# A Helical Minibinder for an I42 Family Protease Inhibitor

The surface covered by the binder was a mixture of strands, loops and a short helical turn on the target, a protease inhibitor I42 family protein. It presented aromatic rings and prolines, interspersed with charged side chains and backbone groups available for hydrogen bonding. The binder, a miniprotein of 75 residues, lay against it with its second and third helices.

Target sequence: MRRFLCCCIAAFGLSPNCWADKVLTQLEHQKTVVLKPKESLTVKLPTNPSTGYLWFLESSDTQADTLQLTQDWKFIPRDKNQRQPIGDTTWRFTAKQAGEVTLRFIYRKPWQGPEIEPLDIREYRLVVSEQG

Starting binder sequence: SEIEELRRLLEEVEELIRELAEVSEVFRPVLREMSDFVQSVRRRPPSENLEENLFSLREIRRALEEVGEYYLAQQ

Predicted complex (target, then binder):
């Protein structure tokens, strides 16, 4: 309806137009991602919690000085009209000071001991640089 | 104390398991696995593997709360 006429958007106020979080999924495993200070990052990993497997962010030497976790994991279902609980586990971070951080996520059952290998692993190397 | 926390966690997790099982059949196999873990902790002295069990139960509670929030909110 409006898509025809809405091109009057030019009269629209122009707040920041292309500010989107960088998003990492399983496809970016082992890639290096560059962030500038104050940029936001979302990690989004497919999950079916009815299997008992969940994604966990491993403890790391991640320093709040370089990369700050701003939202701990949250499960967001993909299709709320289905009874299947398939969705995504998400985290949000904000880049702070220049530096490097490796994020490592493991897919495991919470009640299994540490000697049981995770079912899956996703790692991302993040470089926070003022140069961009 | 950590032993008091363990007892509270066991009760909280058992309650969350019952609540989710009442509203969902798709979760029942994983809820049974969680219940088996809870029973294994209850069968041992509370001090045995205390830190590991606390960690696992805190993670289980968080998972049940997050998934339960989504599923119960749909109903």
């Amino acid at each position: 309806m409006r898509r025809f006429l809405c091109c009057c958007i030019a009269a629209f106020g122009l707040s920041p137009n292309c500010w989107a979080d960088k998003v990492l999924t399983q496809l970016e495993h082992q890639k290096t991602v560059v962030l500038k200070p104050k940029e936001s990052l979302t990690v989004k990993l497919p999950t079916n919690p009815s299997t008992g497997y969940l994604w966990f962010l491993e403890s790391s030497d991640t320093q709040a000085d370089t990369l700050q976790l701003t939202q701990d994991w949250k499960f967001i279902p993909r299709d709320k009209n289905q009874r299947q609980p398939i969705g995504d586990t998400t985290w949000r971070f904000t880049a702070k000071q220049a530096g490097e951080v490796t994020l490592r996520f493991i897919y495991r059952k919470p009640w299994q001991g540490p000697e049981i290998e995770p079912l899956d692993i996703r790692e991302y190397r993040l470089v926070v640089s003022e140069q961009g | 104390s950590e032993i008091e926390e363990l007892r509270r966690l066991l009760e909280e997790v058992e309650e969350l398991i019952r609540e989710l099982a009442e509203v969902s059949e798709v979760f029942r196999p994983v809820l049974r696995e969680m219940s088996d873990f809870v029973q294994s902790v209850r069968r041992r002295p509370p001090s045995e593997n205390l830190e590991e069990n606390l960690f696992s139960l805190r993670e289980i509670r968080r998972a049940l709360e997050e998934v339960g929030e989504y599923y119960l909110a749909q109903q």

All structures and binding outcomes described here were predictions, with no affinity measurements behind them. A script chose the mutations, and each design was built on and compared with the best one so far, called the incumbent.

## Contacts along the two helices

The first design carried V26E, and predicted affinity was essentially unchanged. In helix 2 of the binder, Val26 had rested against target Pro85, whereas the glutamate lay against Arg83 in the same target loop. One contact apparently made up for the other, and the starting design remained the incumbent.

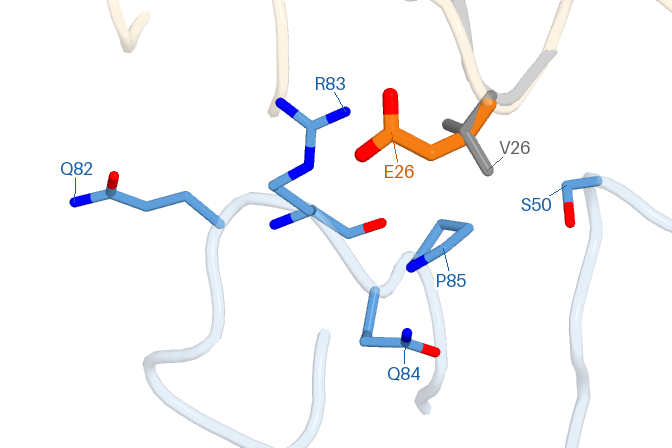
V26E is shown with the old side chain in gray, the new one in orange, and target residues including Arg83 and Pro85 in blue. Throughout, dashed lines are the polar contacts of just the one model drawn; only those that persist from model to model count as bonds in the text.

S56N+Y70L, in helix 3, was predicted to diminish binding and was set aside. Asn56 kept the serine's hydrogen bond to the backbone of target Pro110 and also pressed against that residue. Leu70, like the tyrosine, touched target Phe75 and Pro77. Since these contacts survived and others appeared elsewhere, they did not explain the decline.

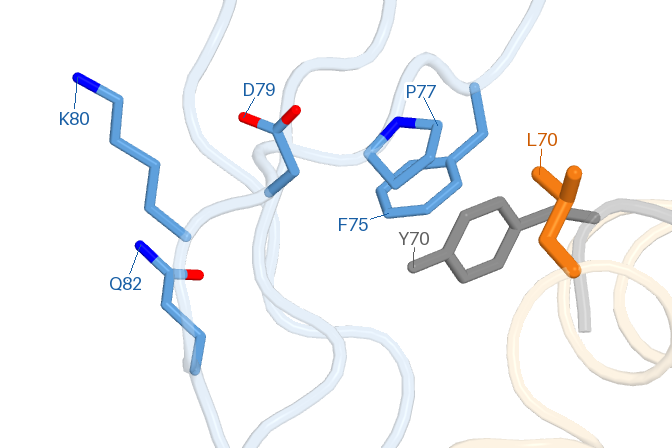
Y70L is shown with target Phe75, Pro77, Asp79, Lys80 and Gln82.

With F37M, the modelled interaction got much weaker. Phe37, in helix 2, had lain against target Trp111, but methionine found no lasting contact. Both side chains are hydrophobic, so the tryptophan probably favored a flat, rigid ring over a flexible chain. Phenylalanine was retained.

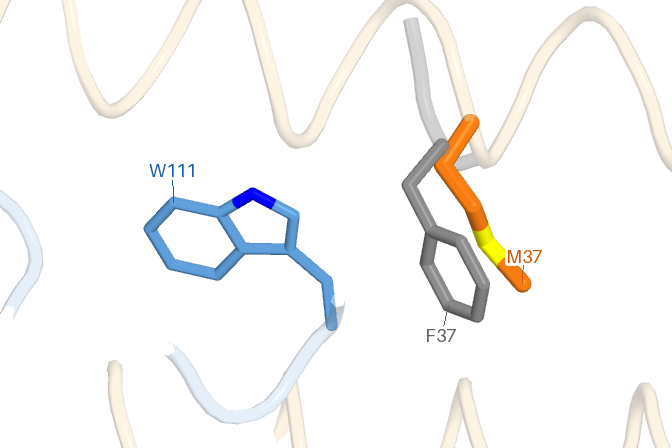
F37M is shown beside target Trp111.

The F27S+E33Y design was predicted to bind far worse and was discarded. In the incumbent, Phe27 had covered target Pro49, Ser50 and Pro85, while Glu33 had formed a salt bridge with target Lys109 and touched Trp111. The mutations removed a large nonpolar group and a negative charge from helix 2. The variant could not be placed reliably on the target, so its contacts were unknown, as was each mutation's share of the loss.

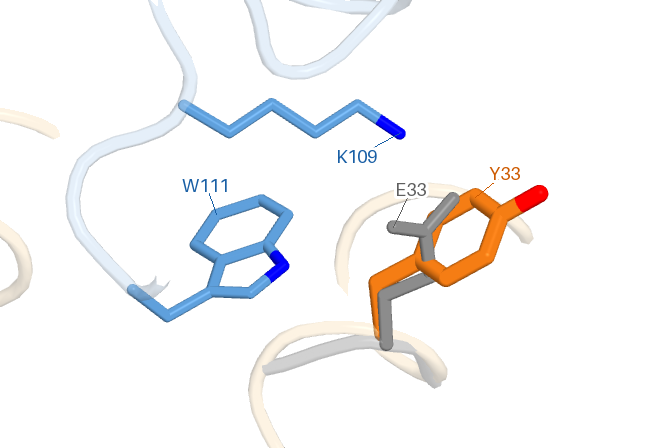
E33Y is shown near target Lys109 and Trp111, with the variant laid onto the earlier design's pose.

E59A was predicted to boost binding. Glu59, in helix 3, had touched target Phe56, and alanine touched both Phe56 and Pro110. Removing a charge from these nonpolar surroundings plausibly lowered the cost of displacing water. On helix 2, Val26 exchanged target Pro85 for Arg83 and Gln84, and Val30 exchanged target Ser50 for Thr51. This design became the incumbent.

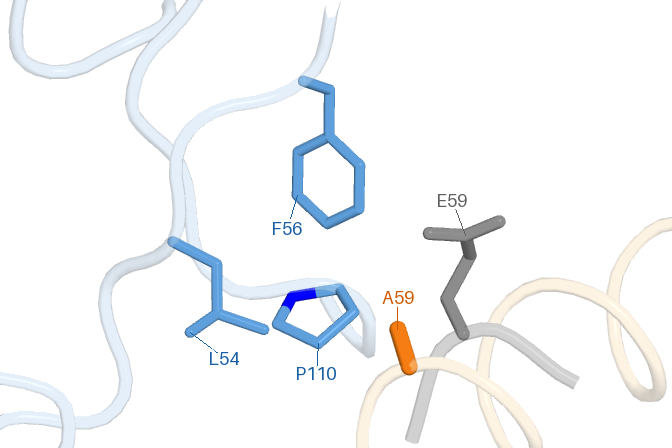
E59A is shown among target Leu54, Phe56 and Pro110.

## The target's Trp111 loop and Phe75 strand

Predicted affinity was much lower with E33A. The incumbent's Glu33 had paired with target Lys109, and had both touched and hydrogen-bonded to target Trp111. Alanine still reached the tryptophan but could make neither polar interaction, and the binder's Ala59 and Ile60 also lost contacts with this loop. The result pointed to an important role for the carboxylate, and Glu33 stayed.

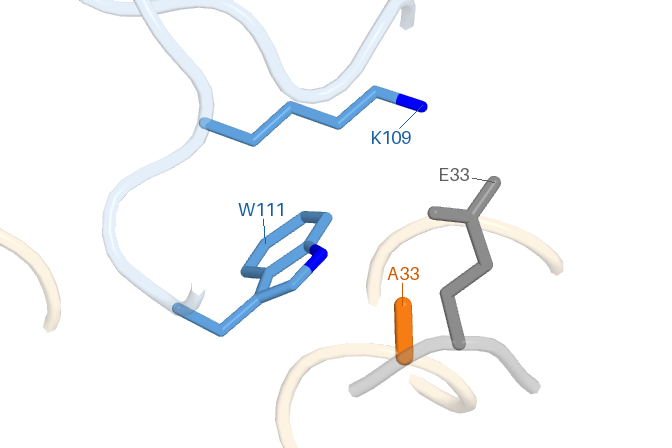
E33A is shown with target Lys109 and Trp111.

R62Y+E66W made the modelled interaction far weaker and was not kept. In helix 3, Tyr62 stayed against target Trp73 but lacked the arginine's hydrogen bond to its backbone. Glu66 had touched target Trp73 and Phe75, whereas Trp66 touched only Phe75. Bulky rings may have fitted this edge less well than flexible polar chains, although the two effects could not be separated.

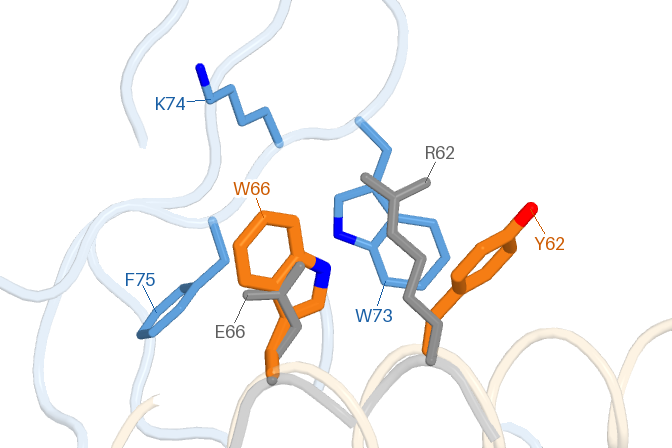
R62Y+E66W is shown with target Trp73, Lys74 and Phe75.

E33K+Y71W was predicted to diminish binding sharply. Lys33 remained against target Trp111 but lost the hydrogen bond to it and the salt bridge to target Lys109, which it may have repelled. In helix 3, Tyr71 had lain against target Arg83 and bonded to its backbone, whereas tryptophan only grazed it. Either mutation could have contributed, and neither was carried forward.

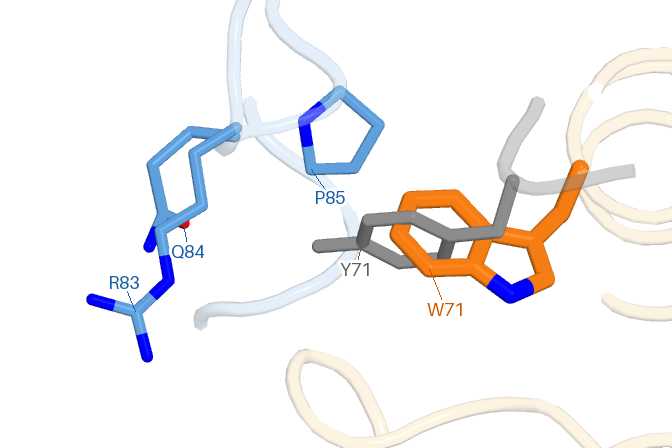
Y71W is shown with target Arg83, Gln84 and Pro85.

## The binder's nonpolar face

F27L left predicted affinity about where it had been. Leucine touched target Ser50 as phenylalanine had, and the binder's Val30 gained a contact with the same serine. An aliphatic side chain therefore seemed adequate here, but it offered no clear advantage, and the incumbent kept Phe27.

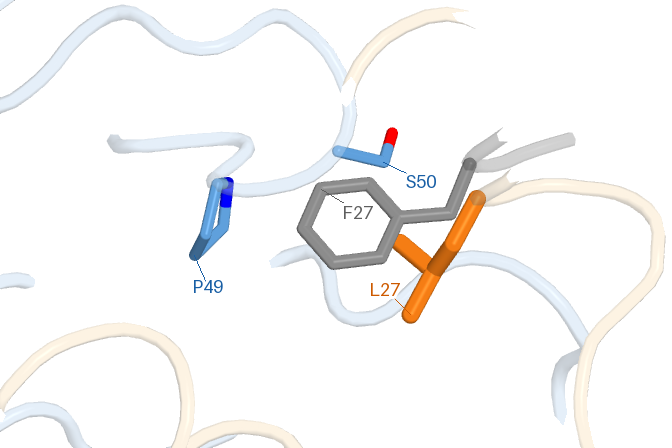
F27L is shown beside target Pro49 and Ser50.

The F37Y design was predicted to bind about as well as the incumbent, which stayed in place. Tyrosine preserved the contact with target Trp111, and the binder's Ser56 gained packing against target Pro110. Taken with the methionine variant, this suggested that position 37 needed an aromatic ring and could accommodate an added hydroxyl.

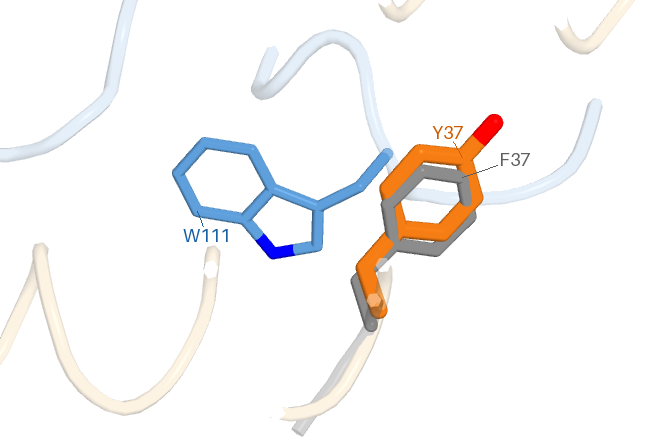
F37Y is shown beside target Trp111.

With I60A, predicted affinity was lower. Ile60 had extended from helix 3 to target Trp111, while alanine made no persistent contact with the target. A methyl group was presumably too short to help cover the tryptophan, and isoleucine was retained.

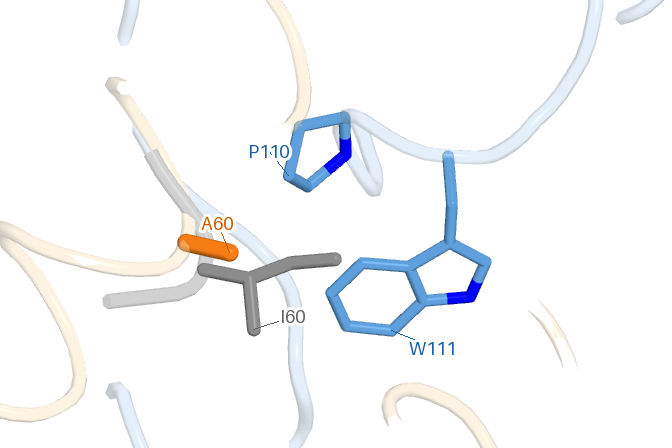
I60A is shown with target Pro110 and Trp111.

## Helix 3 against target Leu54, Phe56 and Trp73

R62K made the modelled interaction stronger. Like arginine, lysine lay against target Trp73 and hydrogen-bonded to its backbone. The differences appeared elsewhere: the binder's Glu66 gained a bond to the backbone of target Phe75, while its Tyr70 lost one to target Gln84. The slimmer lysine may have let Glu66 settle against the strand. The new incumbent carried E59A+R62K.

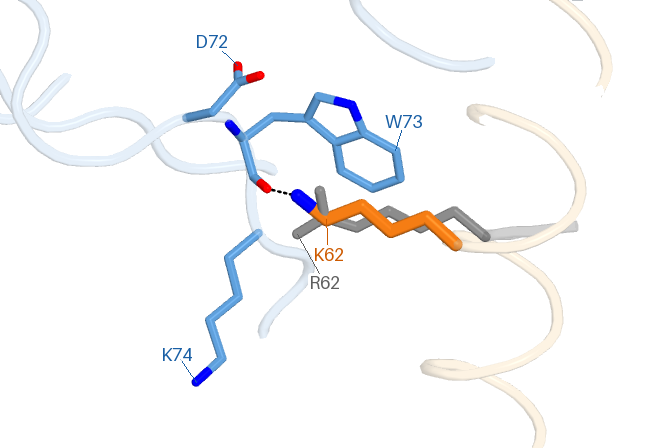
R62K is shown with target Asp72, Trp73 and Lys74.

The A63W design was predicted to bind much worse and was rejected. Ala63 had touched target Leu54, and tryptophan reached Pro49 as well. However, the binder's Glu66 lost its bond to target Phe75, and contacts along helix 2 were rearranged. The large ring probably crowded the interface, costing more than its extra contact returned.

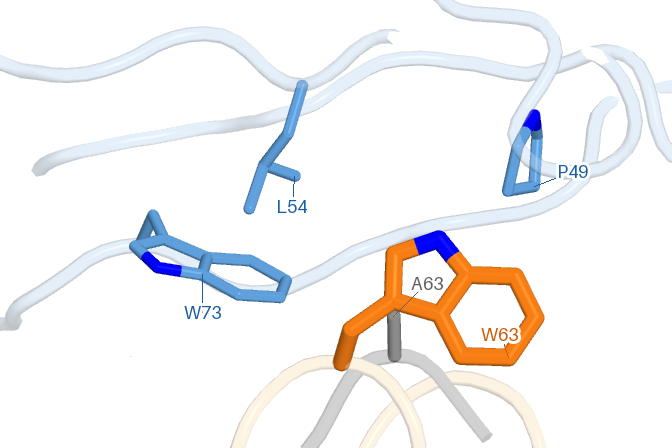
A63W is shown among target Pro49, Leu54 and Trp73.

F55R+K62I lowered predicted affinity and was not adopted. Phe55 had rested on target Phe56, which the arginine scarcely reached. Ile62 still touched target Trp73, but its side chain could not hydrogen-bond to the backbone, and the bond from the binder's Glu66 to target Phe75 also disappeared. This design alone could not show which mutation mattered more.

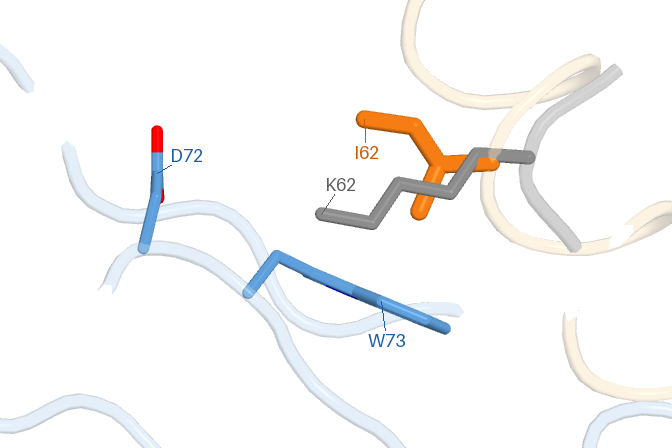
K62I is shown beside target Asp72 and Trp73.

With F55H+Y71R, the modelled interaction got far weaker, and the incumbent stood. His55 left target Phe56 and only brushed Gly113 and Pro114. Arg71 retained neither the tyrosine's packing against target Arg83 nor its backbone hydrogen bond. The whole binder shifted, and its Phe27 lost target Ser50 and Pro85. Loosening two widely separated points on helix 3 may have allowed that movement.

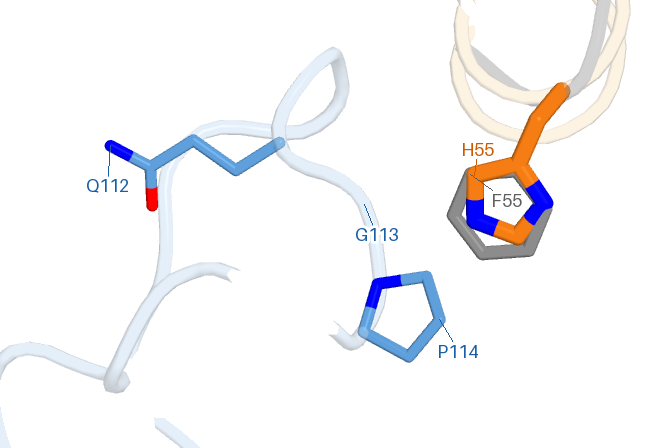
F55H is shown near target Gln112, Gly113 and Pro114, with the old binder laid onto the new pose.

E25P+A63M made no appreciable difference to predicted binding and was not carried forward. Glu25, in helix 2, had only skimmed target Arg83, and proline had no stable target contact. Met63 kept target Leu54 and added Pro49 and Gly52. Position 63 thus seemed to admit a flexible chain more readily than tryptophan, although proline can strain a helix and might have masked a gain.

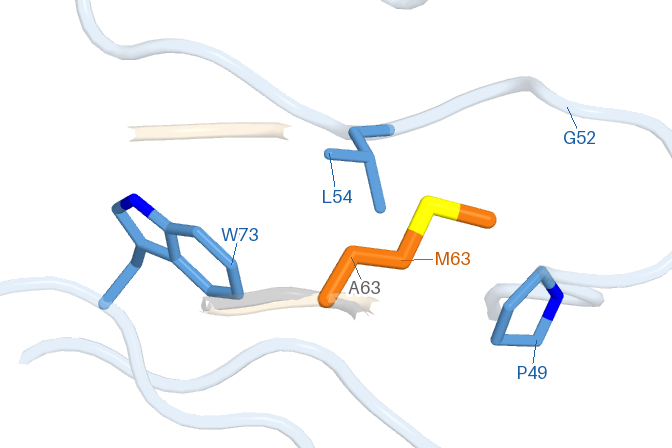
A63M is shown among target Pro49, Gly52, Leu54 and Trp73.

For F55R alone, predicted affinity was about the same, and the incumbent was unchanged. The contact with target Phe56 was lost without replacement, so it appeared dispensable. This also clarified F55R+K62I, which had been built on the same incumbent: its decline most likely arose from K62I and the lost backbone hydrogen bonds.

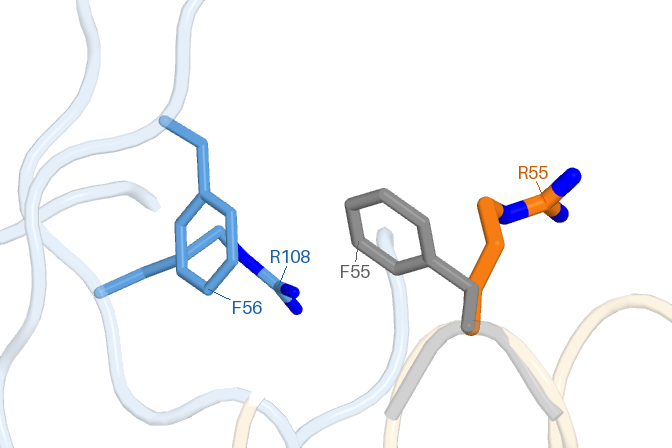
F55R is shown with target Phe56 and Arg108.

The S56A+A63V design was predicted to bind better and became the incumbent. Ala56 replaced the serine's hydrogen bond to the backbone of target Pro110 with nonpolar packing, while Val63 kept the contact with target Leu54. The binder's Val30 gained target Trp111, although several contacts were lost, including the hydrogen bond from its Glu33 to that tryptophan. A snugger hydrophobic fit was a plausible cause, but neither mutation could be credited separately.

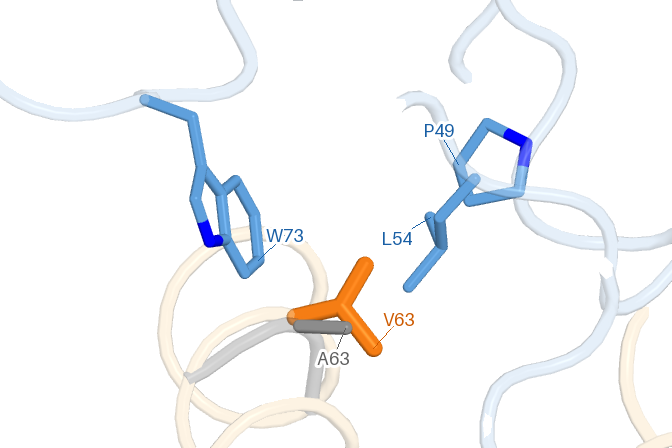
A63V is shown among target Pro49, Leu54 and Trp73.

F27L+K62A was predicted to diminish binding and was set aside. Leu27 kept target Ser50 and Pro85 but lost Pro49. Ala62 touched target Trp73 without bonding to its backbone, and the binder's Glu66 again lost its bond to target Phe75. Because F27L had been neutral alone, K62A was the likelier cause, though that comparison involved an earlier incumbent.

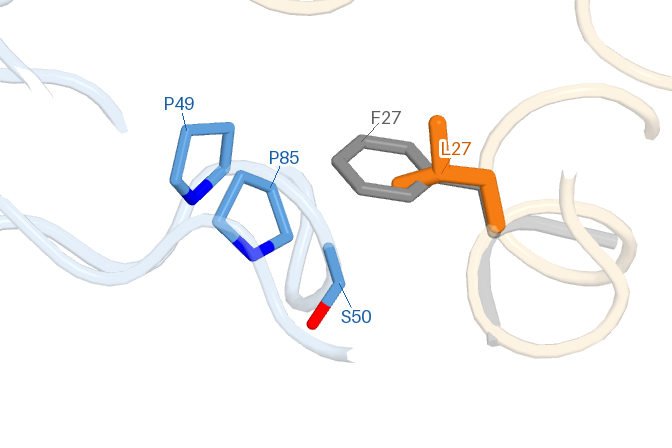
F27L is shown with target Pro49, Ser50 and Pro85.

## The interface as a whole

The best design overall carried S56A+E59A+R62K+A63V, all in helix 3, and its predicted affinity was far higher than that of the starting design.

Final binder sequence: SEIEELRRLLEEVEELIRELAEVSEVFRPVLREMSDFVQSVRRRPPSENLEENLFALRAIRKVLEEVGEYYLAQQ

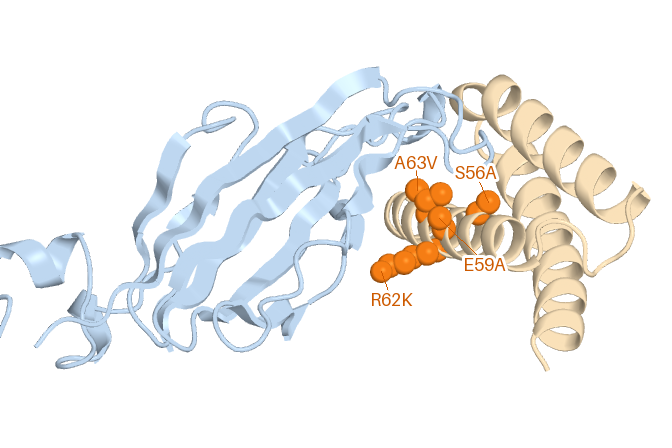
The final complex is shown with the target in pale blue, the binder in pale orange, and side chains that differ from the start as orange spheres.

The predictions favored a binder that surrounded target Trp111 with an aromatic ring at position 37 and a substantial aliphatic side chain at 60, accompanied by its Val30 and Met34. Beside them, they favored glutamate at binder position 33, paired with target Lys109. Over target Leu54, Phe56 and Pro110, compact nonpolar residues did best: alanine at binder position 59, and alanine at 56 together with valine at 63.

Farther along helix 3, the preferred design made hydrogen bonds to the target backbone. Its Lys62 bonded to target Trp73 and its Glu66 to target Phe75, while its Tyr70, Tyr71 and Gln74 engaged the target loop from Asp79 to Arg83. Binder positions 26 and 55 were more permissive, each accepting a charged replacement.

The predictions argued against removing the charge at binder position 33, the ring at 37, the reach at 60 or the long, basic hydrogen-bond donor at 62, and against placing tryptophan at 63. Replacing the binder's Tyr70 or Tyr71 also looked unfavorable, although those mutations were only tested in pairs. Overall, the models rewarded side chains sized to the available space and able to meet their polar partners more than they rewarded added bulk.